The surface this binder covers is formed by short helices and their connecting loops on an XRE family transcriptional regulator from Adonisia turfae CCMR0082. It is largely polar, with scattered nonpolar side chains.

Target sequence: MIIFRIAEIMTRYKVTVADLANELEIQPNTVSQWRVGKSKPSIDKLNRIMNAIEDIGDSQQLELFPLNINDILSWKTEKQQKAS

Starting binder, a 93-residue minibinder: SAKEELFKIFMNSMKEYGIEVDEKEVRKTFDKLWNGDFGGVKDPDYPPQSYEQKAEALGEYLYDDIALIHGFELPELKEKIKKKFKEFAKKNQ

The binder's second helix lies against target Ala18, Asp19 and Pro28, and its third crosses Thr16 and Val17. The loop between them follows target residues Ile26 to Thr30 and reaches Lys45. All structures and outcomes here come from computation, and no affinity has been measured. Each trial edits the best binder so far, called the reference, and is compared with it.

Trial 1 combines Y46F and L68A, and computed binding goes down sharply. In the binder's loop, Phe46 lacks the tyrosine hydroxyl and shifts from target Gln27 and Asn29 to Asn29 and Gln33. In the third helix, Leu68 rests against target Thr11, Lys14 and Thr16, whereas alanine makes no lasting contact. That lost packing is a plausible cause, but the edits are not tested separately.

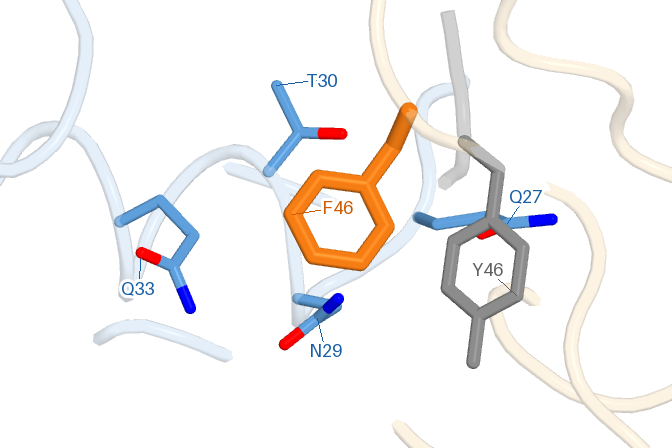
Y46F near target Gln27, Asn29, Thr30 and Gln33, with the old side chain gray, the new one orange and target residues blue. Throughout, dashed lines are the polar contacts of just the one model drawn; the text goes by what most predictions agree on, which may be fewer bonds.

Trial 2, A57N, leaves predicted binding about the same. Alanine and asparagine at this third-helix position both only graze target Asn29, so the added amide seems to find no useful partner. The starting design remains the reference.

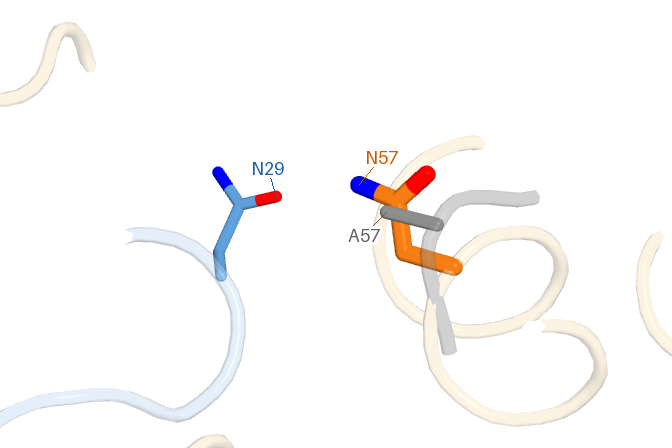
A57N beside target Asn29.

With D45I and D65A in trial 3, the design is a far poorer predicted binder and can no longer be placed reliably on the target. In the reference, loop residue Asp45 forms a salt bridge with target Lys45. Asp65, in the third helix, lies against target Thr16 and Val17 and hydrogen-bonds to the backbone of Val17 and Ala18. Neither nonpolar replacement can supply such polar interactions, and either loss could matter.

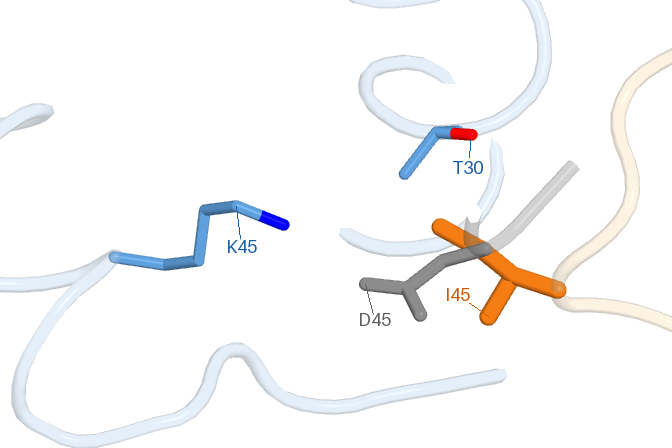
D45I near target Thr30 and Lys45, with the variant laid onto the reference pose.

Trial 4 makes D65N alone, and the modelled interface deteriorates greatly, again leaving no dependable pose. Asparagine is nearly the size of aspartate but is neutral and has a hydrogen-bond donor in place of one accepting oxygen. Target Val17 and Ala18 lie at the start of a helix, where exposed backbone NH groups favor a negative acceptor. The carboxylate itself therefore appears to be what counts.

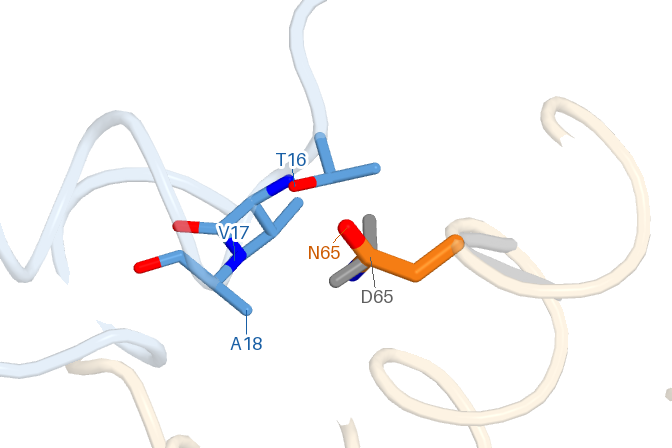
D65N near target Thr16, Val17 and Ala18, with the variant laid onto the reference pose.

In trial 5, Y46A, the binder is predicted to bind much more tightly. Alanine gives up the tyrosine's contact with target Asn29 but keeps Gln27, and its backbone now hydrogen-bonds to Thr30. Nearby, binder Asp43 gains a hydrogen bond to the backbone of target Gln27, and binder Pro47 meets Asn29. Removing the ring probably lets the loop settle closer. This design becomes the reference.

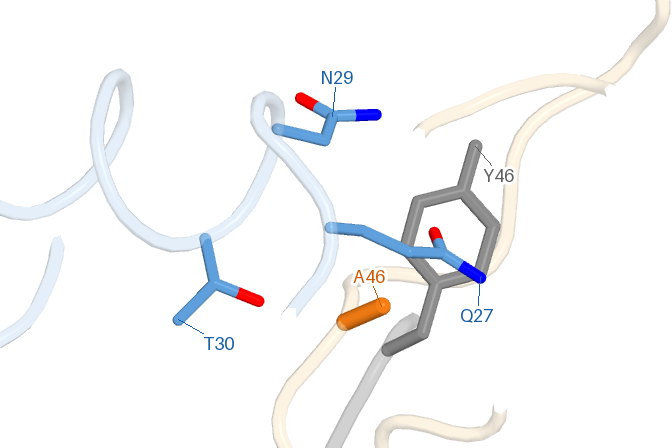
Y46A near target Gln27, Asn29 and Thr30.

Trial 6 pairs D45Q with Y61Q, and computed binding falls steeply, with no trustworthy placement of the binder. Neutral Gln45 cannot keep the salt bridge to target Lys45. In the third helix, Gln61 replaces a ring that covers target Val17, Pro28, Asn29 and Ser32 with a flexible polar group. The damage cannot be divided between them.

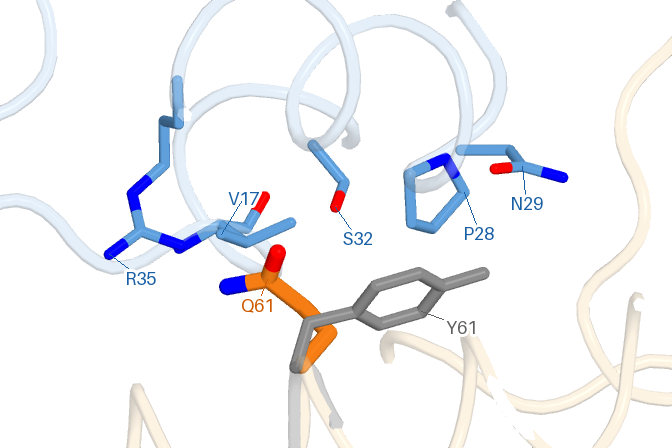
Y61Q near target Val17, Pro28, Asn29 and Ser32, with the variant laid onto the reference pose.

L68W, in trial 7, gives a poorer predicted binder. Tryptophan keeps leucine's contacts with target Thr11, Lys14 and Thr16 and adds Val15. Elsewhere, however, binder Leu33 loses target Val17, Val41 loses its packing against Gln27, and Ala46 loses its bond to Thr30. The bulky ring may shift the whole binder, costing more than it adds.

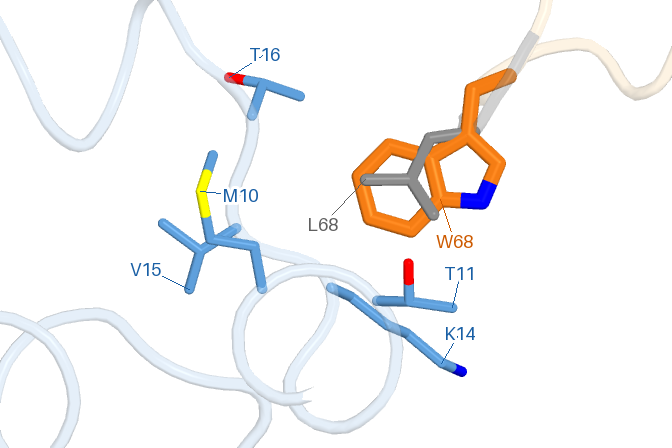
L68W near target Thr11, Lys14, Val15 and Thr16.

Trial 8 introduces D37I and D43L, and the modelled interface deteriorates. Ile37, in the second helix, still touches target Pro28 but lacks aspartate's hydrogen bond to the Asn29 backbone. Leu43, in the loop, stays against target Ile26 and Gln27 but cannot bond to the Gln27 backbone or Thr30. Binder Val41 and Ala46 also lose contacts. Nonpolar bulk seems a weak substitute for this polar network, though neither edit is isolated.

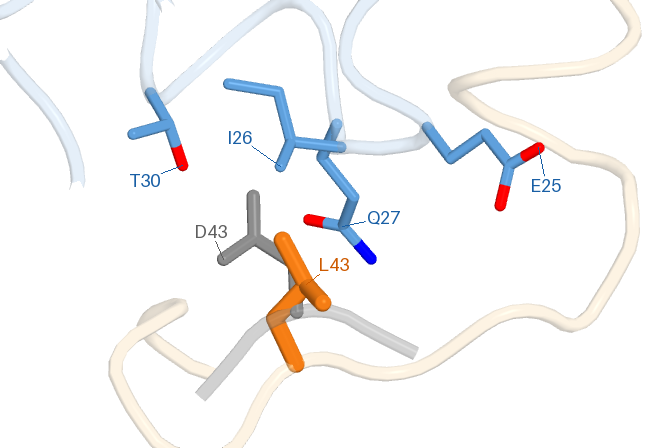
D43L near target Glu25, Ile26, Gln27 and Thr30.

When trial 9 makes Q49M and Y61V, computed binding goes up. In the loop, Met49 exchanges glutamine's hydrogen bond to target Asn29 for packing against it. Val61 retains only Val17 of the tyrosine's partners, while binder Asp37 gains packing and a further hydrogen bond with Asn29. The pair may give Asn29 room to meet Asp37, but neither edit can take the credit alone. Both join Ala46 in the new reference.

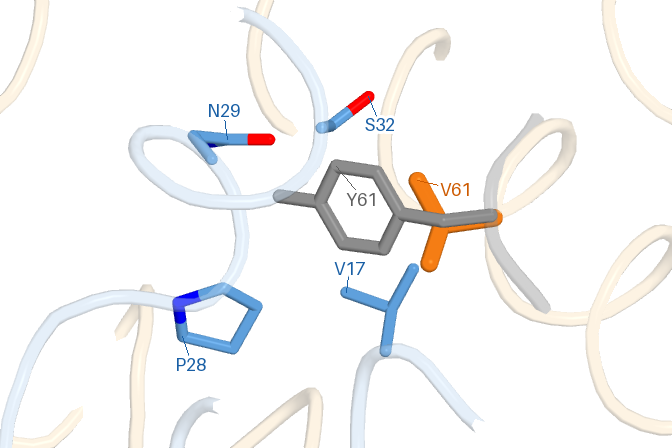
Y61V near target Val17, Pro28, Asn29 and Ser32.

Trial 10, G36L with M49H, is predicted to bind more weakly. In the second helix, Gly36 only skims target Gln27 and Pro28, whereas leucine lies against Ala21, Asn22 and Pro28. His49 merely brushes target Asn29 and Gln33, losing methionine's packing. Binder Asp37 also loses its hydrogen bonds to Asn29, and Leu33 leaves Val17. The added leucine contacts apparently fail to offset these losses.

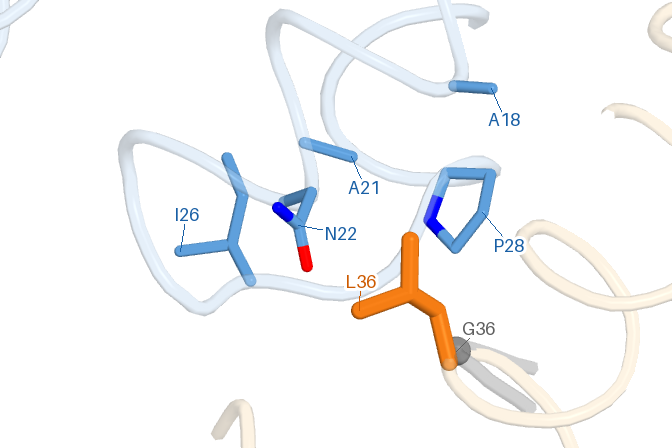
G36L near target Ala18, Ala21, Asn22 and Pro28.

A57S and L68V together, in trial 11, make a much poorer predicted binder. Ser57 gains a hydrogen bond to target Asn29, but the shorter Val68 loses Thr11 and Thr16 and hardly reaches Lys14. Binder Lys32 also parts from target Asn22. Shortening Leu68 is the likelier cause, as in trial 1, although both trials include another edit.

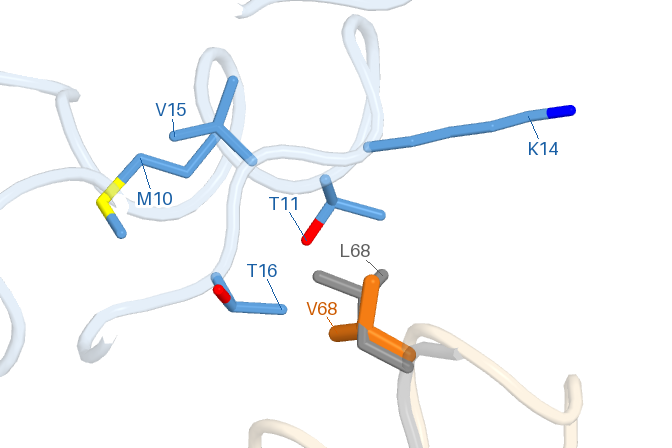
L68V near target Thr11, Lys14, Val15 and Thr16.

Trial 12 is A46K, and computed binding drops markedly. Lysine touches target Gln33 but gives up alanine's contact with Gln27 and its backbone bond to Thr30. Binder Lys32, Leu33 and Asp37 lose interactions as well. As with tyrosine, a large side chain here seems to keep the loop from seating closely.

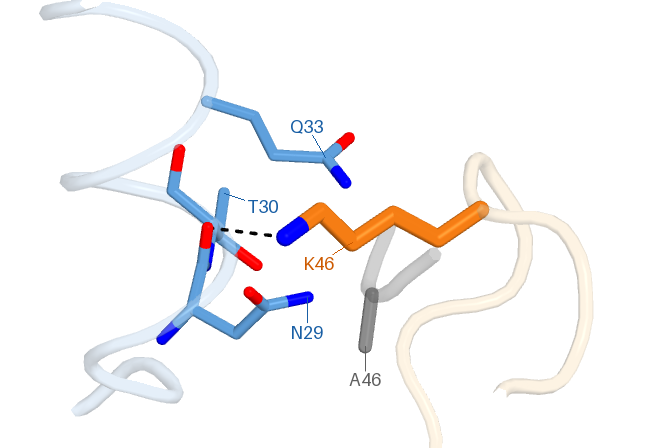
A46K near target Asn29, Thr30 and Gln33, with the old binder laid onto the new pose.

Trial 13 combines D37L and V61Y, and predicted binding is essentially unchanged. Leu37 keeps target Pro28 but loses Asn29, while the restored Tyr61 extends beyond Val17 to Pro28, Asn29 and Ser32. Binder Ala46 loses its bond to Thr30, and Pro47 leaves Asn29. The ring's wider coverage may balance these losses. The reference keeps Asp37 and Val61.

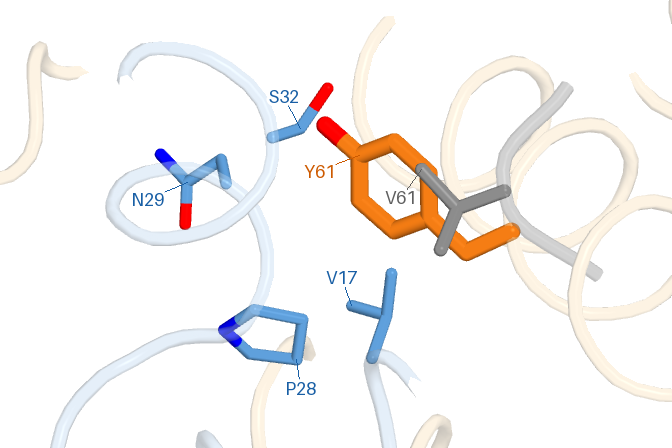
V61Y near target Val17, Pro28, Asn29 and Ser32.

With D45S and D65L in trial 14, the modelled interface deteriorates severely, and the binder's position becomes uncertain. Serine cannot form the salt bridge to target Lys45, and leucine cannot accept hydrogen bonds from the backbone of Val17 and Ala18. Given trial 4, losing Asp65 could be explanation enough.

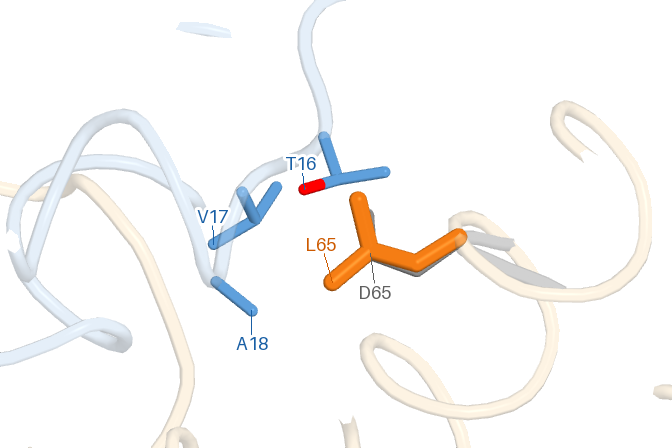
D65L near target Thr16, Val17 and Ala18, with the variant laid onto the reference pose.

Trial 15, V41A, is predicted to bind far more weakly. This loop residue keeps its backbone hydrogen bond to target Gln27 but loses its packing against Ile26 and Gln27, and binder Lys32 loses Asn22. Valine's branched side chain appears to provide a snug fit that the backbone bond cannot replace.

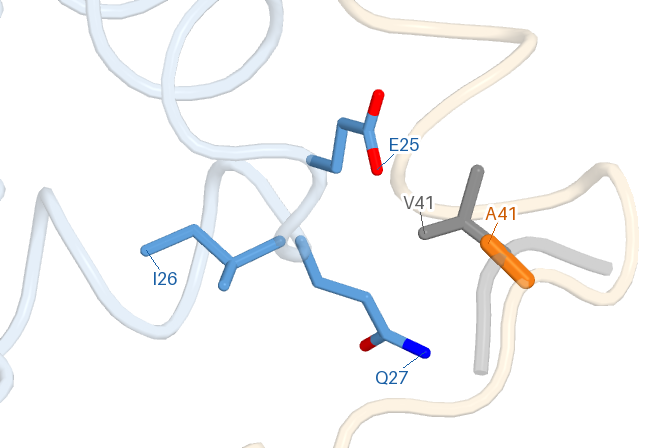
V41A near target Glu25, Ile26 and Gln27.

In trial 16, K32R with A46K, computed binding goes down a long way. Arg32, in the second helix, preserves the salt bridge to target Asp19 and the contact with Ala18, but loses Asn22. Lys46 touches target Thr30 without alanine's backbone bond. Binder Glu60 and Val61 gain contacts, while Leu33 and Asp37 lose some. Since A46K alone is already very costly, little can be concluded about arginine.

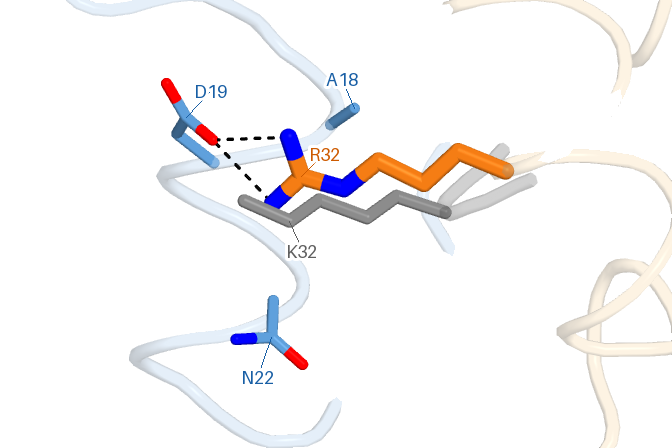
K32R near target Ala18, Asp19 and Asn22.

The best design overall is that of trial 9, carrying Y46A, Q49M and Y61V. It is a far better predicted binder than the starting design, and its interface is modelled with confidence.

Final sequence: SAKEELFKIFMNSMKEYGIEVDEKEVRKTFDKLWNGDFGGVKDPDAPPMSYEQKAEALGEVLYDDIALIHGFELPELKEKIKKKFKEFAKKNQ

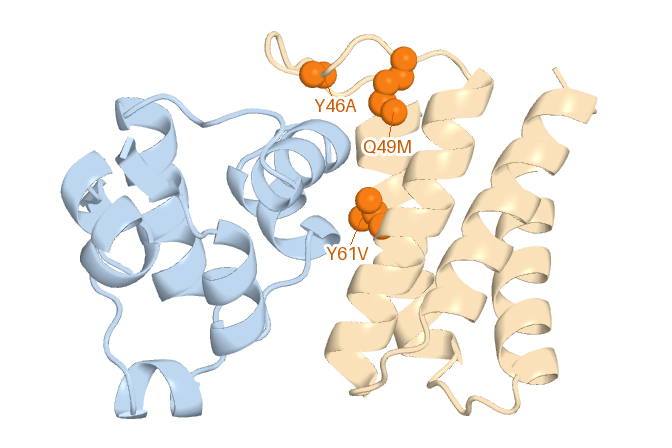
The final complex, with the target pale blue, the binder pale orange and side chains that differ from the start as orange spheres.

The predictions favor a binder with aspartate at position 65, facing the backbone of target Val17 and Ala18, where even asparagine is too great a change. They favor valine at 41 against target Ile26 and Gln27, and a small residue at 46 so that the loop can reach Thr30. At 68, leucine seems the best fit tried for target Thr11, Lys14 and Thr16.

The evidence elsewhere is less direct. Binder Asp43 is worth keeping for its hydrogen bonds to Gln27 and Thr30, as are the salt bridges from binder Lys32, Asp45 and Asp64 to target Asp19, Lys45 and Arg35, though none is tested alone. Around target Asn29, Met49 is favored together with Val61 and Asp37, while Tyr61 with Leu37 does about as well. The changes to avoid are large side chains at 46, shrinking Val41, enlarging or shortening Leu68, and any loss of the carboxylate at 65.